A phenylalanine on a β-strand, followed directly by a glycine, marked the site examined on the molybdopterin synthase sulfur carrier subunit of a Flavobacteriaceae bacterium. The site also included two phenylalanines near the C terminus, an arginine and a pair of neighbouring lysines. The binder was a nanobody (VHH). All structures and effects on binding were predicted by computation, and none was measured in an experiment.

Target sequence: MKIKIRYFGQLTEIIGKKKEEISTESKNIIHLKEDLIKLHPVLKKYTIQIAQNNEIMGEKDILNSSQIDIFPPFSGG

Starting nanobody: EVQLVESGGGLVQAGGSLRLSCAASGFTLSNKYTTWYRQAPGKEREWVAAIFTPEMTSYADSVKGRFTISRDNSKNTVYLQMNSLKPEDTAVYYCNVEVYDDDDDDPDYWGQGTQVTVSS

Modelled complex:
């Protein structure tokens, strides 16, 4: 399936783009993170936060949106 | 017309406090990713703090524990509370808001900047 990714903050400079579309078979957030790291190995250096529908997702949460937001780490977590 | 206006900068002695404001007009700040950046003379622009929701905030290591970012949706304004200021915090502080539109390039909005000068 195709998913639109939006990068926020300093991640836009690190990745070199604000958004992209990817094809993935992943069903949950941890597998999506693995797909993103394969595509952008530099992400391995960072603890990124993934959101869908304006909510931060845990790694075992289900991927259920065609649009995903990627944030730099948040304080206090 | 979209506008961001920073205010609250000034001259303060080391150890003092300032509160910066970033007031938006022409769009709402709620659920928008808002970032404070700063730039000292002769240096690259550095990100300082960011807010997406009231519970989703981020800080540069150099300001953690001293700066607090917040948003007042009723005033459509983001704040940066700066405590325990140091001379190395001297910079022009800029507010940036990232907006994503489906049909357009994704514009960033920037304020003019507000000067913060920390003296000993």
């Amino acid at each position: 399936m195709k998913i639109k990714i939006r990068y926020f903050g300093q991640l836009t400079e690190i990745i070199g783009k604000k958004k992209e579309e990817i094809s993935t078979e992943s069903k949950n957030i941890i597998h999506l993170k693995e797909d993103l790291i394969k595509l952008h190995p530099v992400l391995k250096k960072y603890t990124i936060q993934i959101a869908q529908n304006n909510e931060i997702m845990g790694e075992k949460d289900i991927l259920n949106s065609s649009q995903i937001d990627i944030f730099p780490p948040f304080s206090g977590g | 017309e979209v506008q961001l206006v920073e205010s609250g900068g000034g001259l303060v002695q080391a150890g003092g406090s300032l509160r910066l404001s970033c007031a938006a007009s022409g769009f709402t700040l709620s659920n928008k990713y808002t970032t404070w950046y700063r730039q000292a003379p002769g240096k690259e622009r550095e990100w300082v703090a960011a807010i997406f929701t009231p519970e989703m905030t981020s800080y540069a290591d150099s300001v953690k524990g001293r700066f607090t970012i917040s948003r007042d949706n009723s005033k459509n304004t983001v704040y940066l509370q700066m405590n325990s200021l140091k001379p190395e915090d001297t910079a022009v502080y800029y507010c940036n808001v990232e907006v994503y539109d489906d049909d357009d390039d994704d514009p960033d909005y920037w304020g003019q900047g507000t000067q913060v000068t920390v003296s000993s």

Residues were numbered sequentially along each chain, without an antibody numbering scheme. In the starting model, the nanobody's Y33 (CDR1), F52 and M56 (both CDR2) gathered around target F71, while CDR3 ran past target F8 and offered aspartates to K18 and K19. Each candidate carried one or more swaps and was compared with the working design, the best sequence up to that point, from which it was made.

The Y33E swap in CDR1 came out far behind in the prediction. The tyrosine had rested against target F8, G9 and F71, and with glutamate in its place the nanobody could not be positioned reliably. A carboxylate is costly to bury among phenylalanines, and it probably could not replace the broad face of the ring. Y33 was retained.

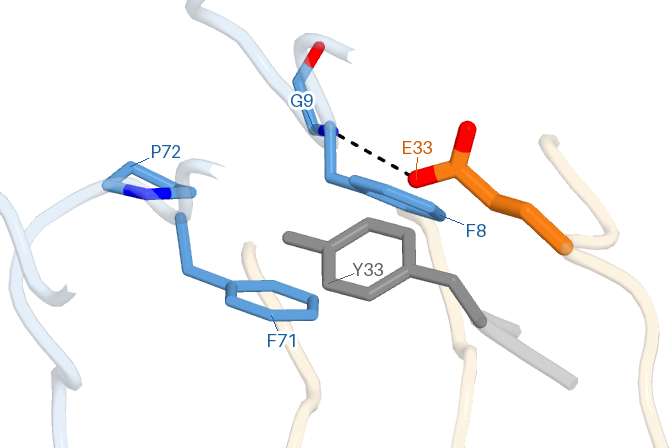
Y33E is shown with target F8, G9, F71 and P72, with the old side chain in gray, the new one in orange and the target's residues in blue. Throughout, dashed lines are the polar contacts of just the one model drawn; the discussion ignores those that don't recur across predictions.

S30I, also in CDR1, left predicted binding about the same. Neither serine nor isoleucine made a consistent contact with the target, so the added hydrophobic bulk had no evident partner. The swap was not adopted from this candidate.

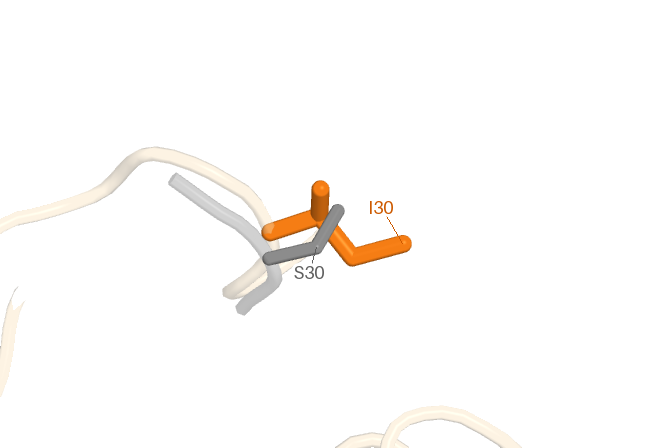
S30I is shown with no target residue near enough to be drawn.

A candidate combining Y33W with F52L was expected to be a much weaker binder. Both original rings had leaned on target F71, with Y33 also covering F8 and G9 and F52 reaching N54. The variant had no dependable binding arrangement. Enlarging one ring and removing the other may have spoiled the fit despite preserving hydrophobic character, although the two effects could not be separated. Both swaps were discarded.

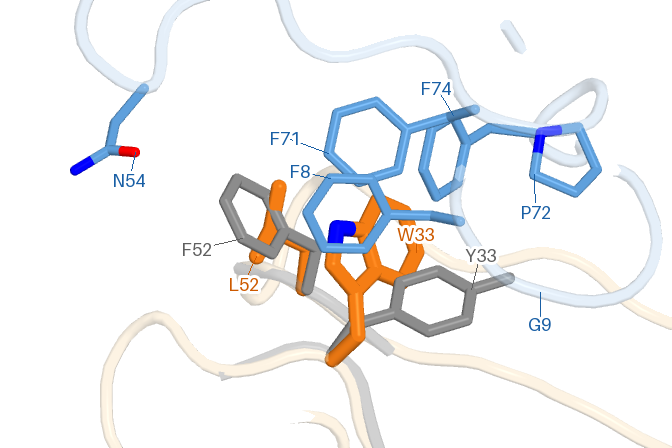
Y33W and F52L are overlaid on the earlier design's pose, beside target F8, G9, N54, F71 and F74.

V99Q in CDR3 was predicted to impair binding. The valine had only grazed target K18, yet glutamine left the placement of the nanobody uncertain. So marginal a contact did not explain the result. Valine favors an extended backbone and may have helped shape the loop between binder E98 and Y100, which both touched target F8. It stayed in the working design.

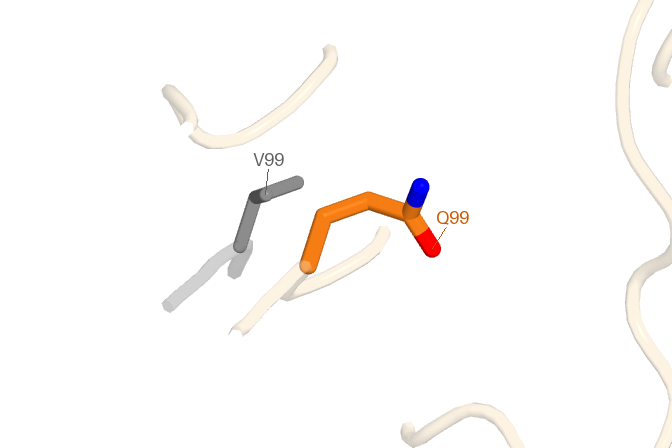
V99Q appears alone, as no target residue lay close enough to draw.

With Y100H, at the adjacent CDR3 position, the nanobody came out ahead in the prediction. Like the tyrosine, histidine lay against target R6, F8 and K18 and formed a hydrogen bond to the backbone of Y7. It also added a backbone hydrogen bond with R6. Elsewhere, binder F52 gained contact with target F74, and binder D102 formed a backbone hydrogen bond with K19. The smaller ring, still flat and polar, may have let the loop settle closer to the target strand. This candidate became the working design.

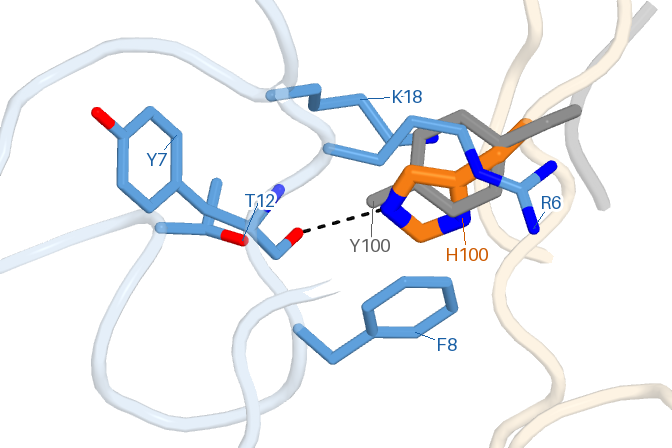
Y100H is shown among target R6, Y7, F8, T12 and K18.

Pairing T57H in CDR2 with D101W in CDR3 was predicted to impair binding severely. T57 had shared a main-chain hydrogen bond with target S75, and D101 had made a backbone hydrogen bond with K19. No well-defined complex emerged for the variant. Backbone bonds can in principle survive a change of side chain, so the larger rings may have crowded or reshaped the loops. Neither swap was tested alone, and neither was kept.

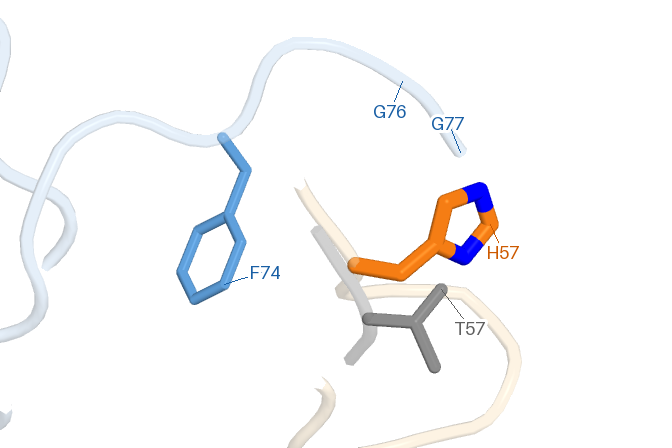
T57H is shown near target F74, G76 and G77.

Y33H together with F52L fell far behind in the prediction. In the working design, Y33 contacted target F8, G9, F71 and F74, while F52 met N54, F71 and F74. The candidate lacked a trustworthy orientation on the target. Two smaller side chains, one of them more polar, probably covered the phenylalanines less completely, though the share of each was unknown. The original pair remained.

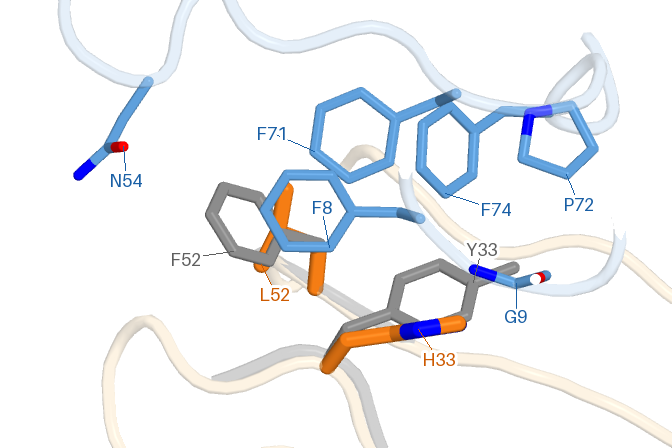
Y33H and F52L are superimposed on the earlier design's pose, with target F8, G9, N54, F71 and F74.

The CDR3 swap P107Q gave a candidate expected to be a weaker binder. Proline had brushed target K18, whereas glutamine found no lasting partner. Binder Y33 picked up contact with target P72, but hydrogen bonds were lost from binder T57, V99 and H100 to target S75, K18 and Y7, respectively. Proline restricts the backbone, and these scattered losses suggested that it had helped hold CDR3 in a shape that seated the whole nanobody. P107 was kept.

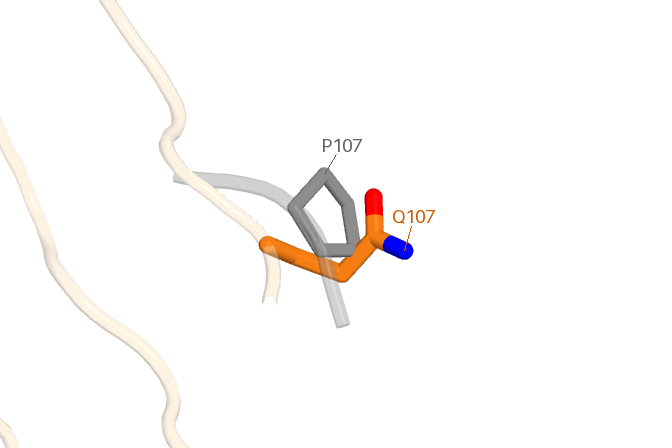
P107Q is shown with the old binder laid onto the new pose and no target residue within drawing distance.

H100W put the nanobody far behind the working design in the prediction. Histidine had fitted among target R6, F8 and K18 while hydrogen bonding with R6 and Y7, and the tryptophan variant could not be placed with any certainty. An indole can also donate a hydrogen bond, but it was probably too bulky for a position where histidine had already outperformed tyrosine. The swap was dropped.

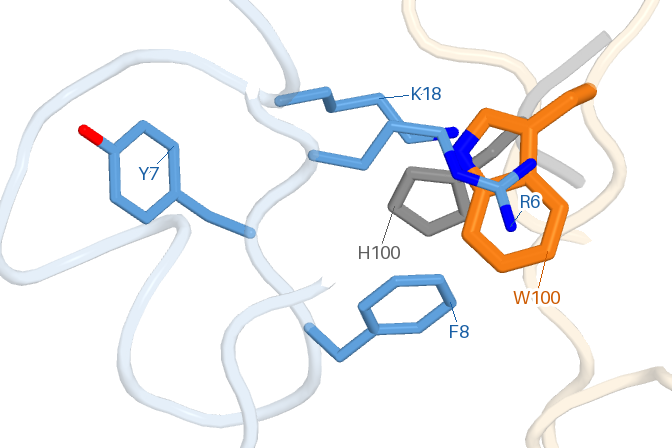
H100W is overlaid on the earlier design's pose, next to target R6, Y7, F8 and K18.

In CDR2, S58M was predicted to impair binding greatly. The serine had sat against target F74, and methionine left the geometry of the complex unresolved. Although methionine often pairs well with aromatic rings, there may have been too little room for it where the target's tail passed close to the CDR2 backbone. Serine stayed.

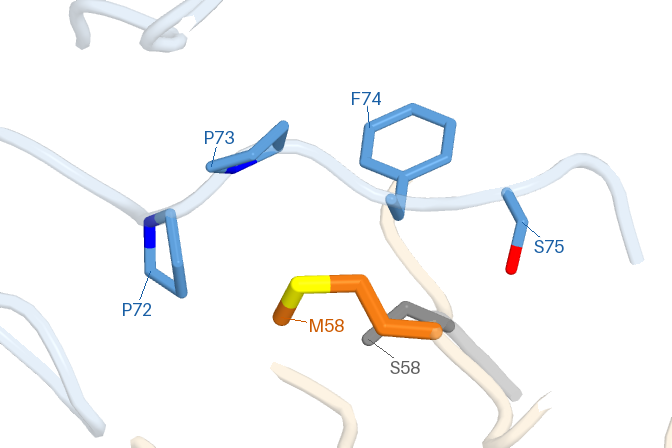
S58M is shown alongside target P72, P73, F74 and S75.

The H100L candidate was expected to be a far weaker binder. No reliable model replaced the one in which histidine engaged target R6, Y7, F8 and K18. Leucine has neither a flat ring nor a side-chain group able to bond to the Y7 backbone. Taken with tyrosine and tryptophan, it suggested that this position needed compactness and polarity together. H100 was retained.

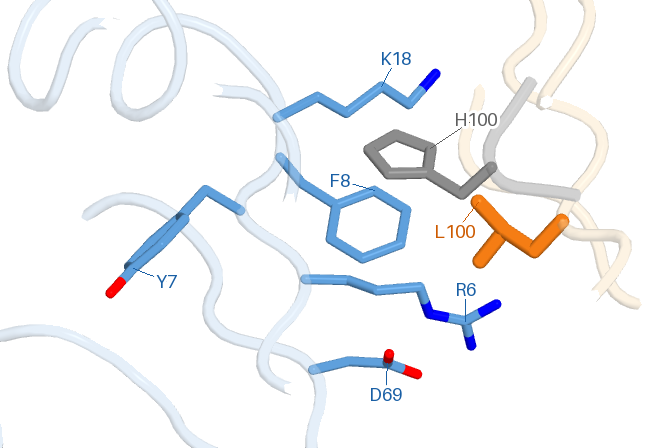
H100L is shown with target R6, Y7, F8, K18 and D69.

For Y33R, the prediction was a large impairment of binding. The tyrosine's contacts with target F8, G9, F71 and F74 gave way to an uncertain placement. Since glutamate had fared similarly, the likely problem was putting a flexible, charged side chain of either sign on a nonpolar patch. The working design was unchanged.

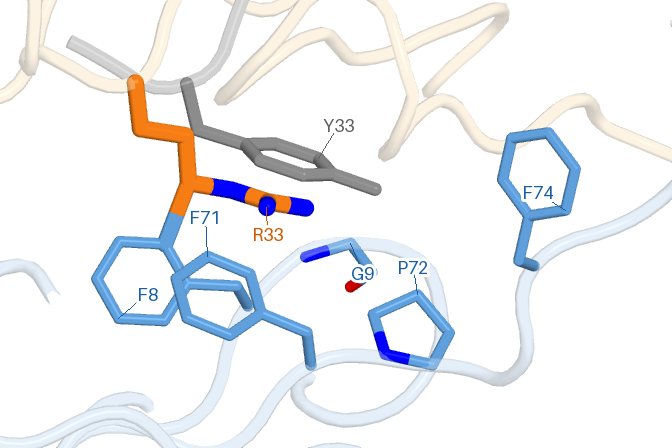
Y33R is shown facing target F8, G9, F71, P72 and F74.

S30I, now made in the design carrying H100, was predicted to improve binding. As before, position 30 made no persistent contact with either side chain. Binder Y59 gained a backbone hydrogen bond with target S75, while backbone bonds from binder H100 to target R6 and from binder D103 to target K19 disappeared. These shifts did not clearly explain the gain. An indirect effect on CDR1 was possible, but the earlier neutral result meant that the benefit might depend on the surrounding sequence or reflect variation between predictions. I30 joined H100 in the working design.

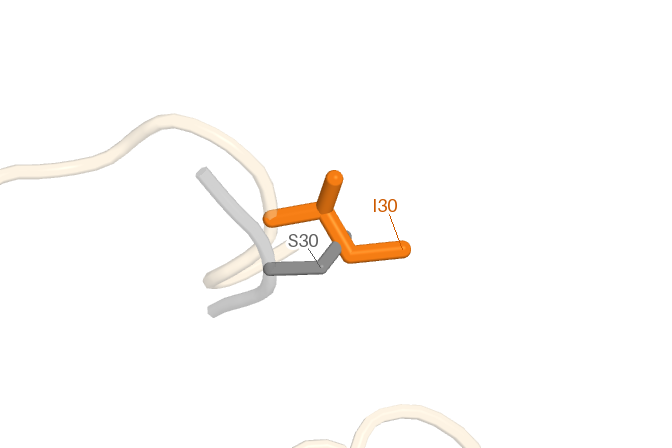
S30I is drawn without target residues, none being close enough.

A much weaker binder was expected from T53Y in CDR2. Threonine had made only glancing contact with target N54, and the tyrosine variant settled into no convincing position. That contact alone could hardly account for the loss. A large ring beside binder F52 may have crowded the interface or distorted the loop, and the swap was set aside.

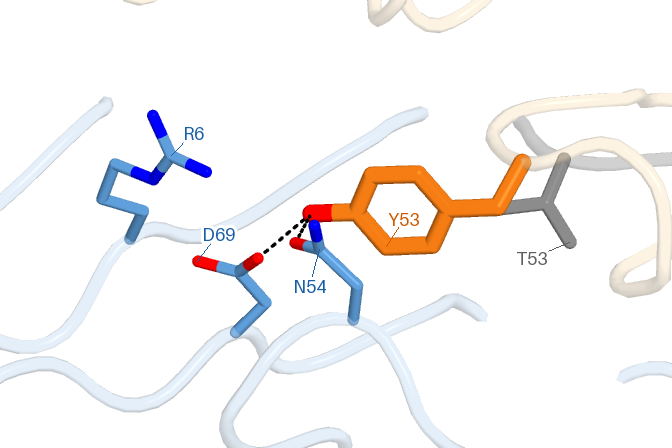
T53Y is shown near target R6, N54 and D69.

The binder swaps E55K and Y59T, both in CDR2, together came out ahead in the prediction. Position 55 had no regular target partner as glutamate or as lysine. Y59 had formed a backbone hydrogen bond with target S75, which threonine only skimmed, and a salt bridge between binder D102 and target K4 was also lost. The contacts therefore offered no explanation. The charge reversal might have eased long-range repulsion from acidic target residues such as D69, but neither swap could be credited individually. Both were carried forward.

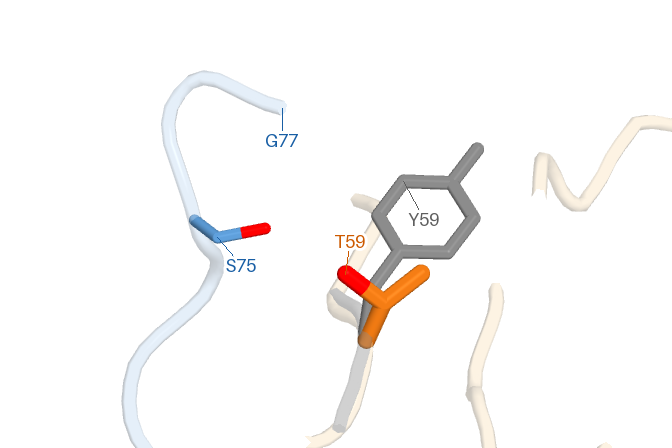
Y59T is shown beside target S75 and G77.

E98R with D102Y, both in CDR3, was predicted to impair binding sharply. E98 had touched target F8 and hydrogen bonded to the backbone of G9. Arginine kept the F8 contact and bonded instead to the backbones of Y7 and K18, but brought its positive charge close to target R6. Y102 spread across target K4, I5, R6, Q67, I68 and D69 and hydrogen bonded to D69, retaining the aspartate's backbone bond with K19 but losing the salt bridge to it.

The rest of the interface shifted too. Binder F52 exchanged target F8 for N54, binder M56 lost F71, binder N31 lost its hydrogen bond to N54, and binder D103 gained a salt bridge with K4. Poorer charge matching and looser packing on the phenylalanines plausibly outweighed the new contacts, although the responsibility of each swap was unresolved. Neither was adopted.

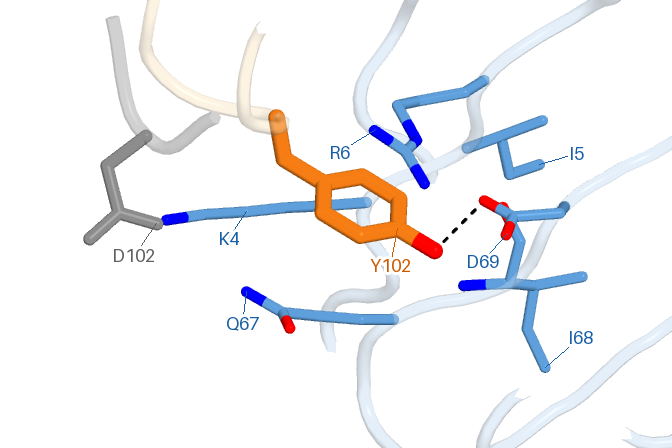
D102Y is shown with target K4, I5, R6, Q67, I68 and D69, with the old binder laid onto the new pose.

The CDR2 pair F52R and S58T came out far behind in the prediction. F52 had nestled among target F8, F71 and F74, and S58 had adjoined F74. The variant yielded no credible bound arrangement. Arginine would bring a charge into the aromatic cluster, and threonine would add a branch where methionine had been poorly tolerated, so either or both could have been responsible. F52 and S58 remained.

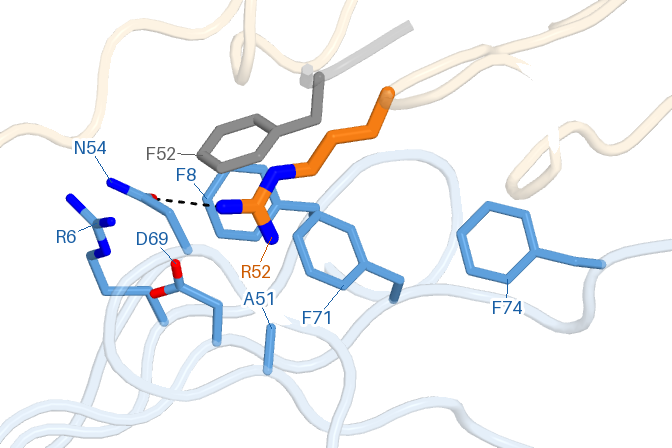
F52R is shown among target R6, F8, N54, D69, F71 and F74.

Y33F was expected to make the nanobody a weaker binder. Phenylalanine preserved the tyrosine's contacts with target F8, G9, F71 and F74, which may be why it cost less than glutamate or arginine had. The unchanged contacts did not reveal why the hydroxyl mattered, though it might have helped orient the ring or interacted within the nanobody. Tyrosine was kept.

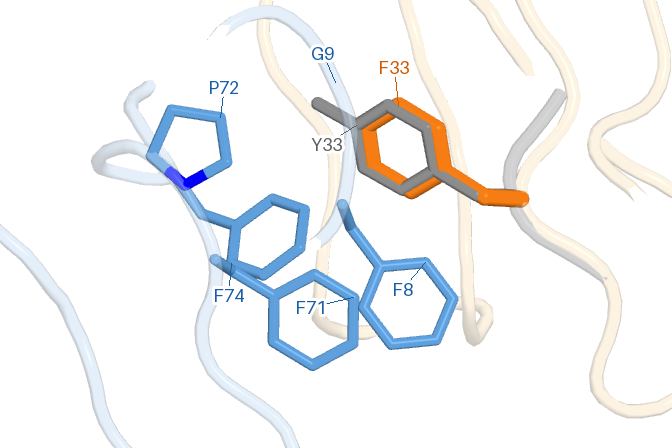
Y33F is shown against target F8, G9, F71, P72 and F74.

The best design overall carried S30I, E55K, Y59T and Y100H. It came out far ahead of the starting nanobody in the prediction, and its interface was modelled with moderate confidence.

Final nanobody: EVQLVESGGGLVQAGGSLRLSCAASGFTLINKYTTWYRQAPGKEREWVAAIFTPKMTSTADSVKGRFTISRDNSKNTVYLQMNSLKPEDTAVYYCNVEVHDDDDDDPDYWGQGTQVTVSS

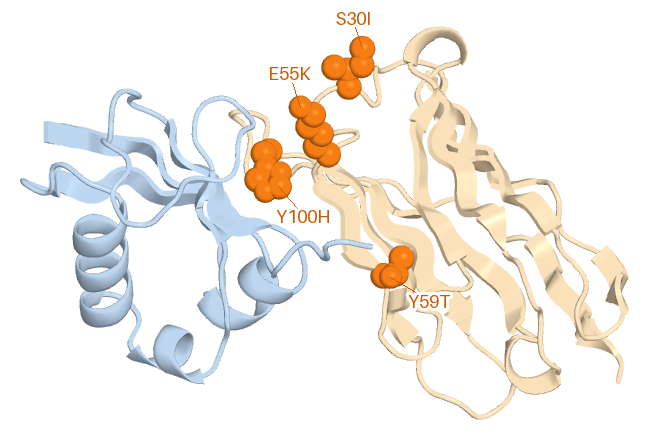
The whole final complex is shown with the target in pale blue, the binder in pale orange and the side chains that differ from the start as orange spheres.

Against this target, the predictions favored a close-fitting, largely aromatic cover for F8, F71 and F74, supplied by binder Y33, F52 and M56. Tyrosine was preferred at 33 even over phenylalanine, and charge there was strongly disfavored. Phenylalanine was retained at 52, although its replacements were tested only in pairs. Around this core, small side chains suited binder positions 53 and 58, the backbone of T57 bonded to target S75, and N31 hydrogen bonded to target N54.

Along the basic part of the site, the predictions favored a compact, hydrogen-bonding ring at binder position 100, where histidine surpassed tyrosine, tryptophan and leucine. The surrounding CDR3 remained acidic, with E98 bonded to the backbone of target G9, D102 and D104 paired with target K19, and D108 paired with target K18. Backbone hydrogen bonds to both lysines accompanied these pairings, and binder V99 and P107 were each preferred to glutamine, possibly for loop shape. The gains that came with I30 and the K55 and T59 pair had no clear basis in direct contacts and offered less general guidance. The predictions argued against charge on the phenylalanine patch, extra bulk at 53, 58 or 100, and trading away the acids at 98 and 102 together, even in return for new contacts.